Interviewer: The target is the Rieske iron-sulfur subunit of the cytochrome bc1 complex from Actinomycetota.

Target sequence: MSAVGGAGGGRTAVADVDASAPVGTVVPAELDGLPVTVVRHEGGWVVVDDECTHAACPFGADGEVFDGHVLACNCHGSEFDLRTGEVLLGPAERALTVRALAVVEGRLVVAGDGPADRP

Starting minibinder: PKVLILKKVGEYFLKILKKDRSRKARRRFFRLFRRLRRELKKQGGPEEIKKEARKIKLKIARYFPN

Co-folded model of the target and the binder:
Amino acid sequence: MSAVGGAGGGRTAVADVDASAPVGTVVPAELDGLPVTVVRHEGGWVVVDDECTHAACPFGADGEVFDGHVLACNCHGSEFDLRTGEVLLGPAERALTVRALAVVEGRLVVAGDGPADRP
Amino acid sequence: PKVLILKKVGEYFLKILKKDRSRKARRRFFRLFRRLRRELKKQGGPEEIKKEARKIKLKIARYFPN
Repeated sequence: MSAVGGAGGGRTAVADVDASAPVGTVVPAELDGLPVTVVRHEGGWVVVDDECTHAACPFGADGEVFDGHVLACNCHGSEFDLRTGEVLLGPAERALTVRALAVVEGRLVVAGDGPADRP
Repeated sequence: PKVLILKKVGEYFLKILKKDRSRKARRRFFRLFRRLRRELKKQGGPEEIKKEARKIKLKIARYFPN
């Protein structure tokens, strides 16, 4: 299985990381040319689309972590569980898609088995 | 009484946010409102606190669509 052999375009790295970054770190970034937000929570690093599912406010500007694993959008106060993407408290009604990141040589890359790319 | 406290704070801040429509003021409100909701729940507040918080957030969202 040749999962990552240099073929991965913008999928191999999402952002550089400071390994000492604390829980609650929220960083705007890009994945495959699209805006995303990278978040450190108690369970590790994750990436979400930059847009809150309520009204598309950017997490890079309005996002805040609390309770170790909850991402709030301070635009209208929606709260999401970063472990699952679930809405914990509205006004948002749709979950986030949350993708785990791994630290590889000081960089954050999408974690997984590599070539299981979606069509 | 804890639900009423949340309602009164929400109403007060809505008045403030109608006068100061900046994103900075709105972010500060939601941060402070979240802290209050969490504290009231920690002190034994009823499950209805979450429902009331959502109602208040929706009310504010109607004045600030994005």

Designer: All structures and outcomes here are model predictions, not experimental measurements.

Interviewer: The starting design is our template. What does K50Q, in the binder's helix 3, do?

Designer: Computed binding goes down. Glutamine touches the target's L89 just as lysine does, so the contacts don't explain the drop. Losing a positive charge near an acidic target may matter.

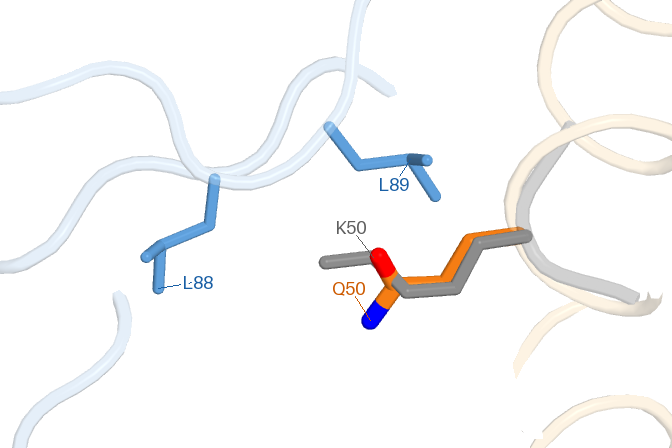
K50Q beside target L88 and L89, with the old side chain gray, the new one orange and target residues blue. These views use one predicted model apiece and draw its polar contacts as dashes; the text goes by what most predictions agree on, which may be fewer bonds.

Interviewer: And F64S, in the loop after helix 3?

Designer: It is predicted to be strongly deleterious, and the binder has no reliable placement. F64 hydrogen-bonds to the target's H76 through its own backbone, which serine could also do. Perhaps the ring holds that loop in position.

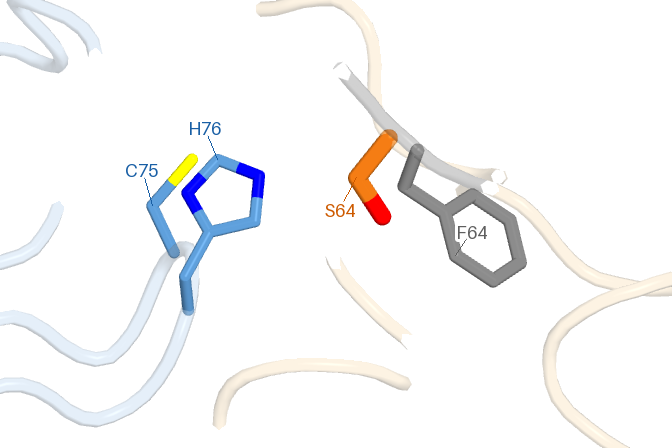
F64S with target C75 and H76.

Interviewer: What about R34T+R37K+K57M, spanning helices 2 and 3?

Designer: Computed binding goes down sharply. On the target, R34 reaches E64, F66, A72, N74 and E79, whereas threonine touches only F66. K37 preserves the salt bridge to target E79, but M57 loses both its own bridge there and the hydrogen bond to the target's G77 backbone. Those polar losses are plausible causes, though no mutation is isolated.

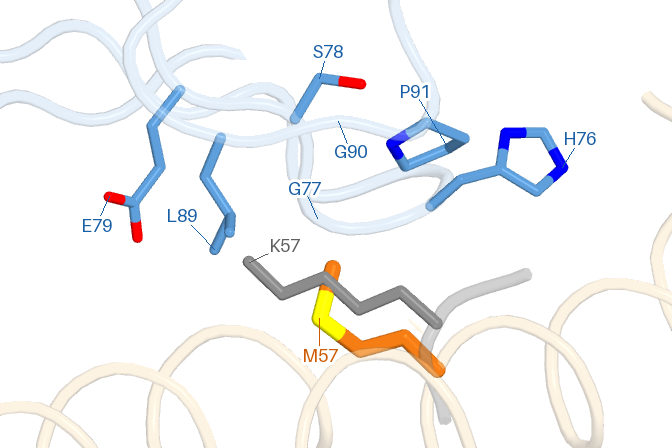
K57M with target G77, E79, L89 and P91.

Interviewer: How does R26T, in helix 2, fare?

Designer: The prediction is strongly deleterious, with no dependable pose. R26 lies against the target's C75 and hydrogen-bonds to its backbone. Threonine is probably too short to supply that anchor.

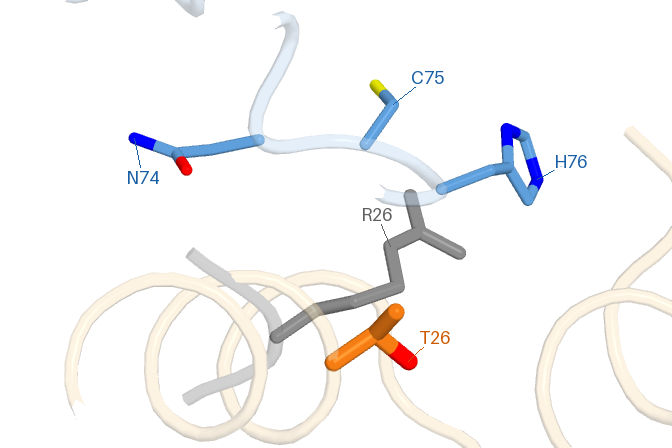
R26T with target N74, C75 and H76.

Interviewer: What happens with A61S in the binder's helix 3?

Designer: Computed binding goes down. Both side chains touch the target's H76, but serine gains no hydrogen bond to the target. Its hydroxyl may be a poor fit where a methyl group suffices.

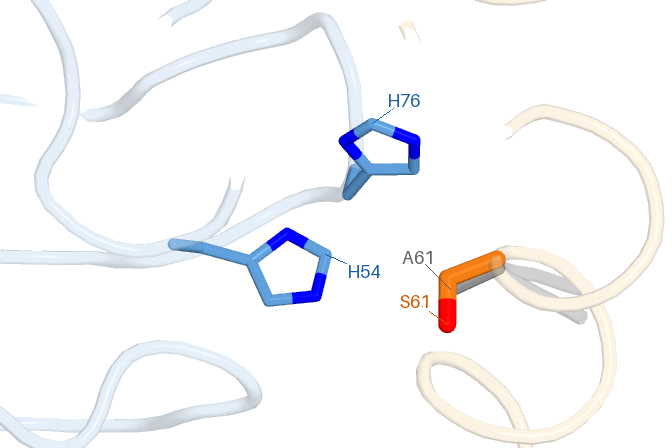
Binder A61S with target H54 and H76.

Interviewer: And R34L alone?

Designer: That is predicted to be strongly deleterious, and the pose becomes uncertain. Leucine can replace neither arginine's salt bridge to target E64 nor its hydrogen bond to target N74. A purely greasy side chain may suit this partly polar patch badly.

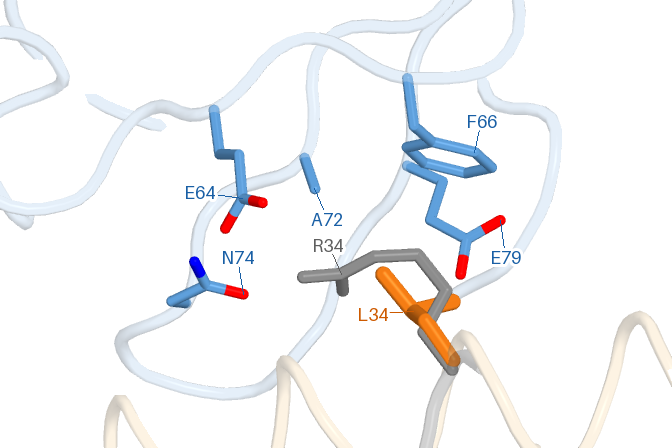
R34L overlaid on the template's pose, with target E64, F66, A72, N74 and E79.

Interviewer: What comes of R31H+K57R+L58I?

Designer: Computed binding goes down. H31 trades a salt bridge with target E64 for a hydrogen bond. R57 leaves the target's G77 and E79 for L89 and the G90 backbone, while I58 slips off target P91. Helix 3 seems less well seated, but the mutations can't be judged separately.

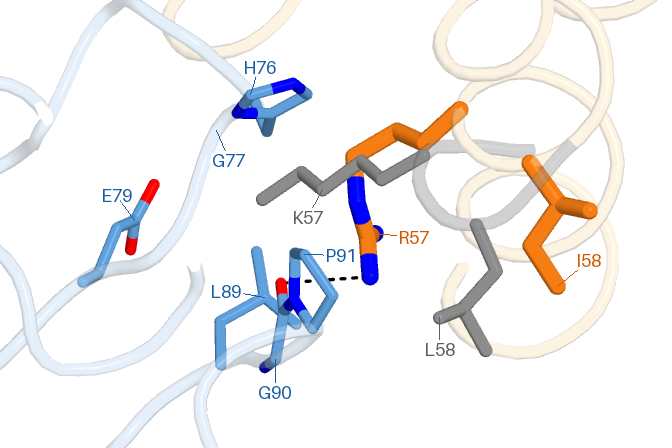
K57R and L58I with target G77, E79, L89, G90 and P91.

Interviewer: What does R27Q do in helix 2?

Designer: It is predicted to be neutral, so the template stays. The salt bridge to target D62 becomes a hydrogen bond, another forms to the target's A61 backbone, and contact with target N74 remains. An uncharged polar group apparently serves about as well.

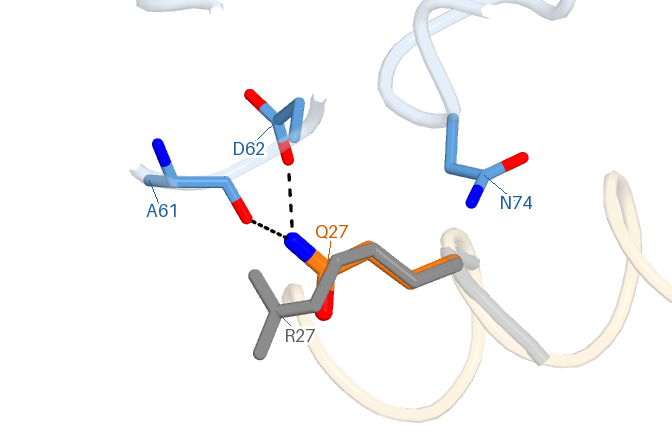
R27Q with target A61, D62 and N74.

Interviewer: And K57N?

Designer: Computed binding goes up, and this becomes the template. Asparagine gives up the salt bridge to target E79 but hydrogen-bonds to the target backbone at both G77 and G90, while touching H76 and P91. Glycines leave their backbone accessible, and a short amide seems well suited to linking them. The binder's K50 also shifts from target L89 to a hydrogen bond with the L88 backbone.

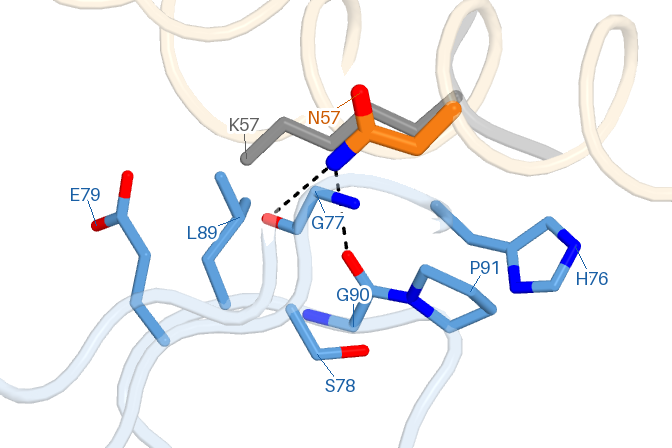
K57N with target H76, G77, E79, G90 and P91.

Interviewer: With N57 in place, what about R54Q, a helical turn away?

Designer: Computed binding is essentially unchanged, and the mutation isn't kept. A salt bridge to target E93 gives way to a hydrogen bond with the target's G90 backbone, apparently an even trade.

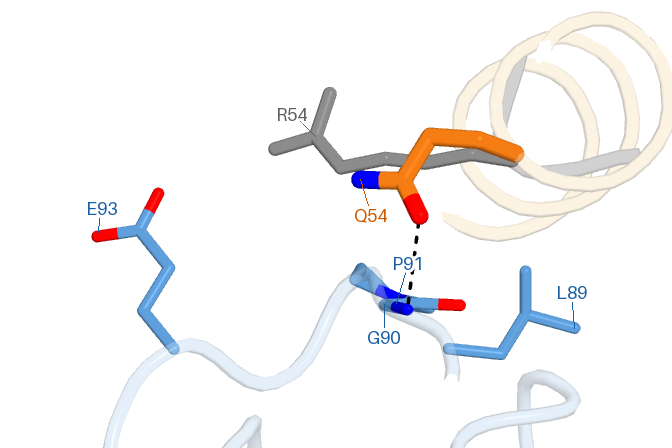
R54Q with target L89, G90, P91 and E93.

Interviewer: How does R26I+F30Y+N57R turn out?

Designer: Computed binding goes down steeply, and no pose can be trusted. In the template, F30 covers the target's N74 through G77. Isoleucine cannot make R26's side-chain hydrogen bond to target C75, and arginine may be too long for N57's niche. Which mutation matters most is unresolved.

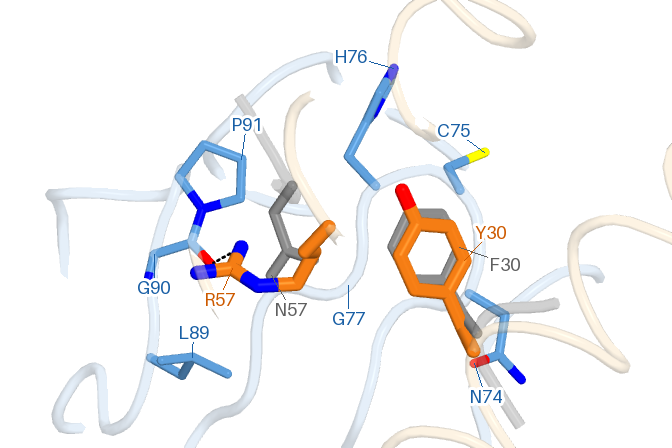
N57R and F30Y with target N74 to G77, G90 and P91.

Interviewer: And F30V+R31Y+R37Y, all in helix 2?

Designer: Together they are predicted to be strongly deleterious. V30 touches only N74 of the target stretch that phenylalanine covers. Y31 loses target E64, and Y37 swaps the bridge to target E79 for contact with L89. The binder's R35 and R38 take over those glutamates, so lost ring coverage is a reasonable suspect, though unproven.

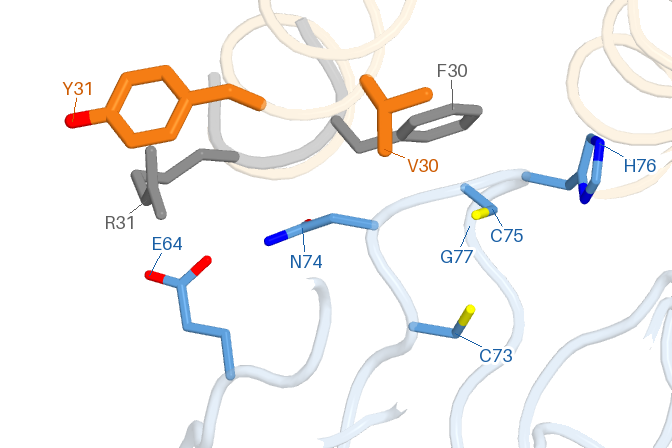
F30V and R31Y with target E64 and N74 to G77.

Interviewer: What about R27M+F30H+R38H?

Designer: Computed binding goes down. H30 keeps much of the ring's footprint but misses target C75. M27 and H38 still touch the target's N74 and F66, respectively, but lose the salt bridges to its D62 and D67. Weaker charge pairing and a smaller ring could both contribute.

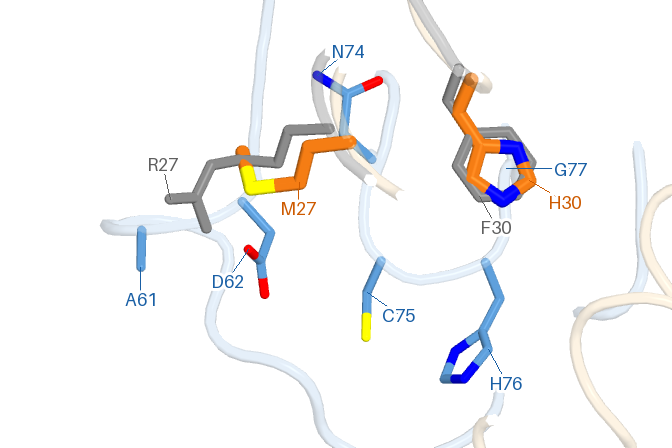
F30H and R27M with target D62 and N74 to G77.

Interviewer: What is the result of R26I+N57V+L58V?

Designer: There is a large fall in computed binding. I26 only grazes the target's N74 and C75, and V57 touches G77 without bonding to either target glycine. V58 still meets target P91. The likeliest cost is the loss of hydrogen bonds to the target backbone from both helices.

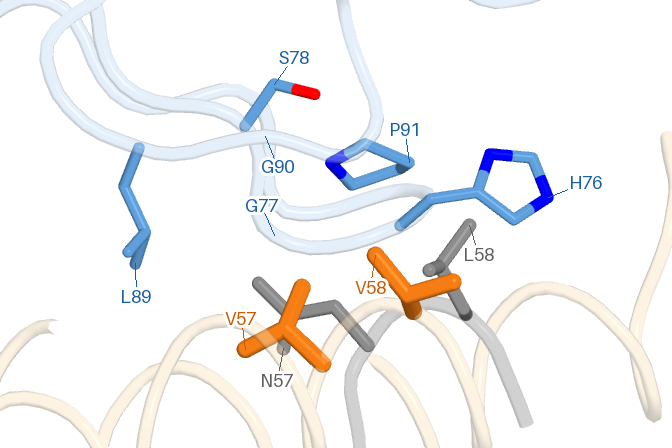
N57V and L58V with target H76, G77, G90 and P91.

Interviewer: And R27H+F30T+R31K?

Designer: The combination is predicted to be deleterious. All the new side chains gather at target N74, with H27 and T30 hydrogen-bonding there. The bridges to target D62 and E64 disappear, as does position 30's coverage of target C75 through G77. The new bonds apparently don't compensate.

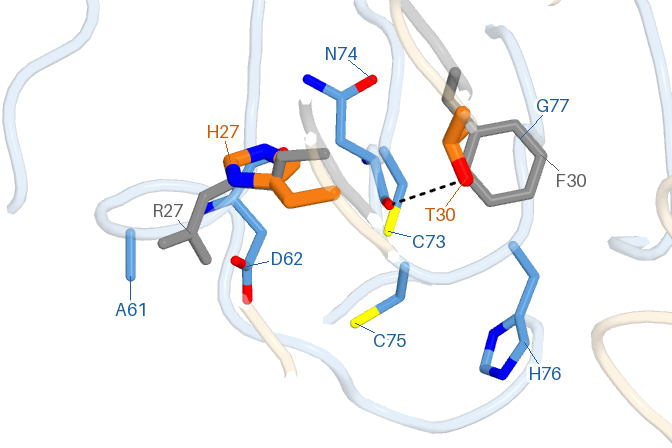
F30T and R27H with target D62 and N74 to G77.

Interviewer: What does R34Q+K51E+R54Q do?

Designer: It is predicted to be beneficial and becomes the template. Q34 keeps only target F66, while the binder's R35 picks up the salt bridge to target E64 and also leans on F66. Q54 lies along the target's L89 and G90, bonding to the G90 backbone. Position 51 has no lasting target contact before or after.

Interviewer: Can any one mutation take the credit?

Designer: No. R54Q alone is predicted to be neutral, and the others aren't isolated. E51 might steady helix 3 among so many positive residues, but that is conjecture. The result does show that arginine at 34 is replaceable in this setting.

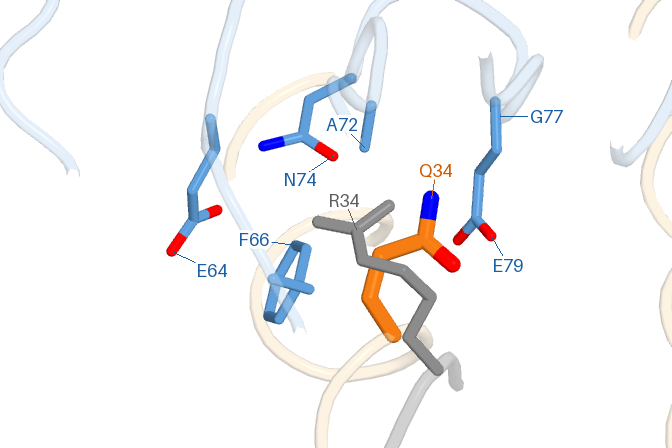
R34Q with target E64, F66, A72, N74 and E79.

Interviewer: On that template, how does R27T+A61L+F64Y fare?

Designer: Computed binding goes down markedly. T27 hardly reaches the target, losing the bridge to D62 and the bond to the target's A61 backbone. L61 still touches target H76 and P91, and Y64 retains its backbone bond to H76. The loss at 27 or crowding by the larger side chains could be responsible.

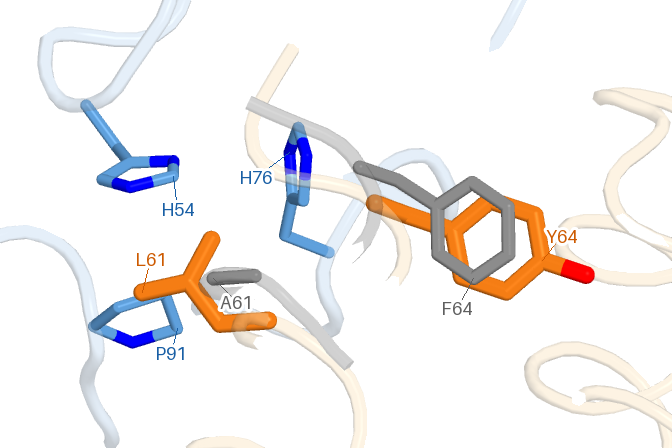
Binder A61L and F64Y with target H54, H76 and P91.

Interviewer: What about F30R alone?

Designer: It is predicted to be strongly deleterious. Arginine touches only target N74, abandoning C75 through G77, and the binder's R26 and R27 lose their hydrogen bonds to the target backbone. The flat ring probably both covers this loop and positions its neighbors.

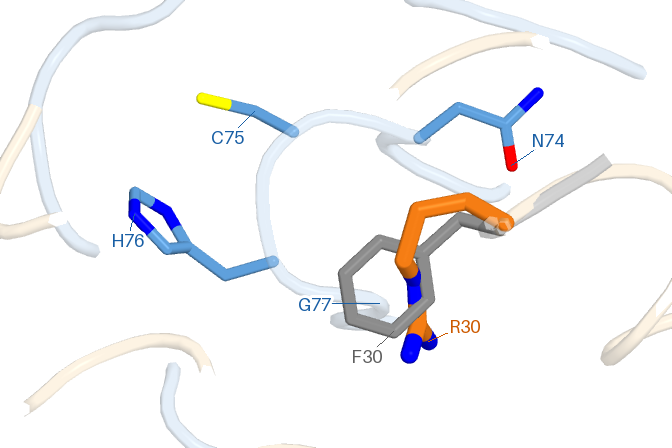
F30R with target N74, C75, H76 and G77.

Interviewer: And F30Y alone?

Designer: The prediction is neutral, and the template stands. Tyrosine covers the same target stretch as phenylalanine and adds a hydrogen bond to the H76 backbone, without a clear gain. This suggests the ring is what counts, and that the earlier drop with R26I+F30Y+N57R owes more to the other mutations.

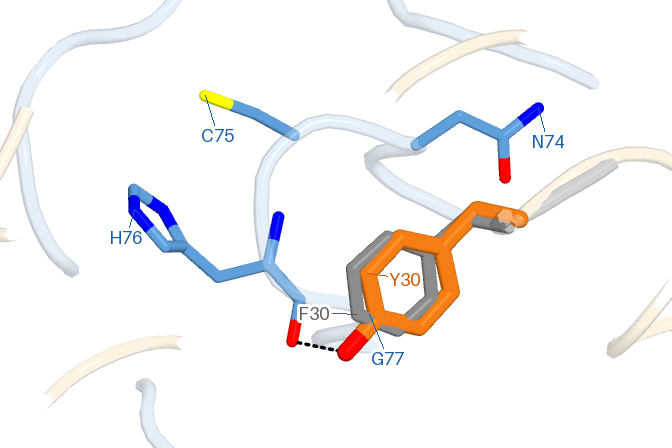
F30Y with target N74, C75, H76 and G77.

Interviewer: Which design is best overall?

Designer: The one carrying R34Q+K51E+R54Q+K57N. Its computed binding is far above that of the start, and its interface is confidently predicted.

Final sequence: PKVLILKKVGEYFLKILKKDRSRKARRRFFRLFQRLRRELKKQGGPEEIKEEAQKINLKIARYFPN

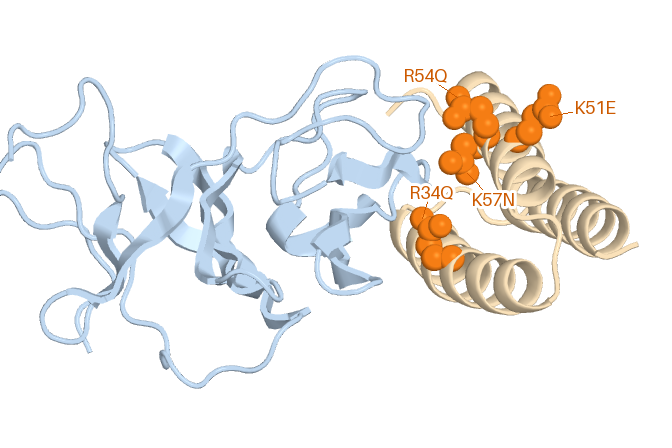
The final complex, with the target pale blue, the binder pale orange and side chains that differ from the start as orange spheres.

Interviewer: What does this target want from a binder?

Designer: The predictions favor a close fit around the target's N74 to G77 loop and its L88 to P91 loop. On the binder, that means arginine at 26 reaching the target's C75 backbone, phenylalanine or tyrosine at 30, and asparagine at 57 linking the target's glycines. They also favor keeping lysine at 50, alanine at 61 and phenylalanine at 64.

Around that core, the binder's R27, R35, R37 and R38 pair with the target's D62, E64, E79 and D67. Not every salt bridge appears necessary: glutamine is tolerated at 27 and 54, and at 34 alongside K51E and R54Q.

The predictions argue against threonine at 26, leucine at 34, serine at 61 or 64, and giving up the large aromatic ring at 30. Isoleucine at 26 and methionine, valine or arginine at 57 also look unfavorable, though that evidence comes only from combined mutations.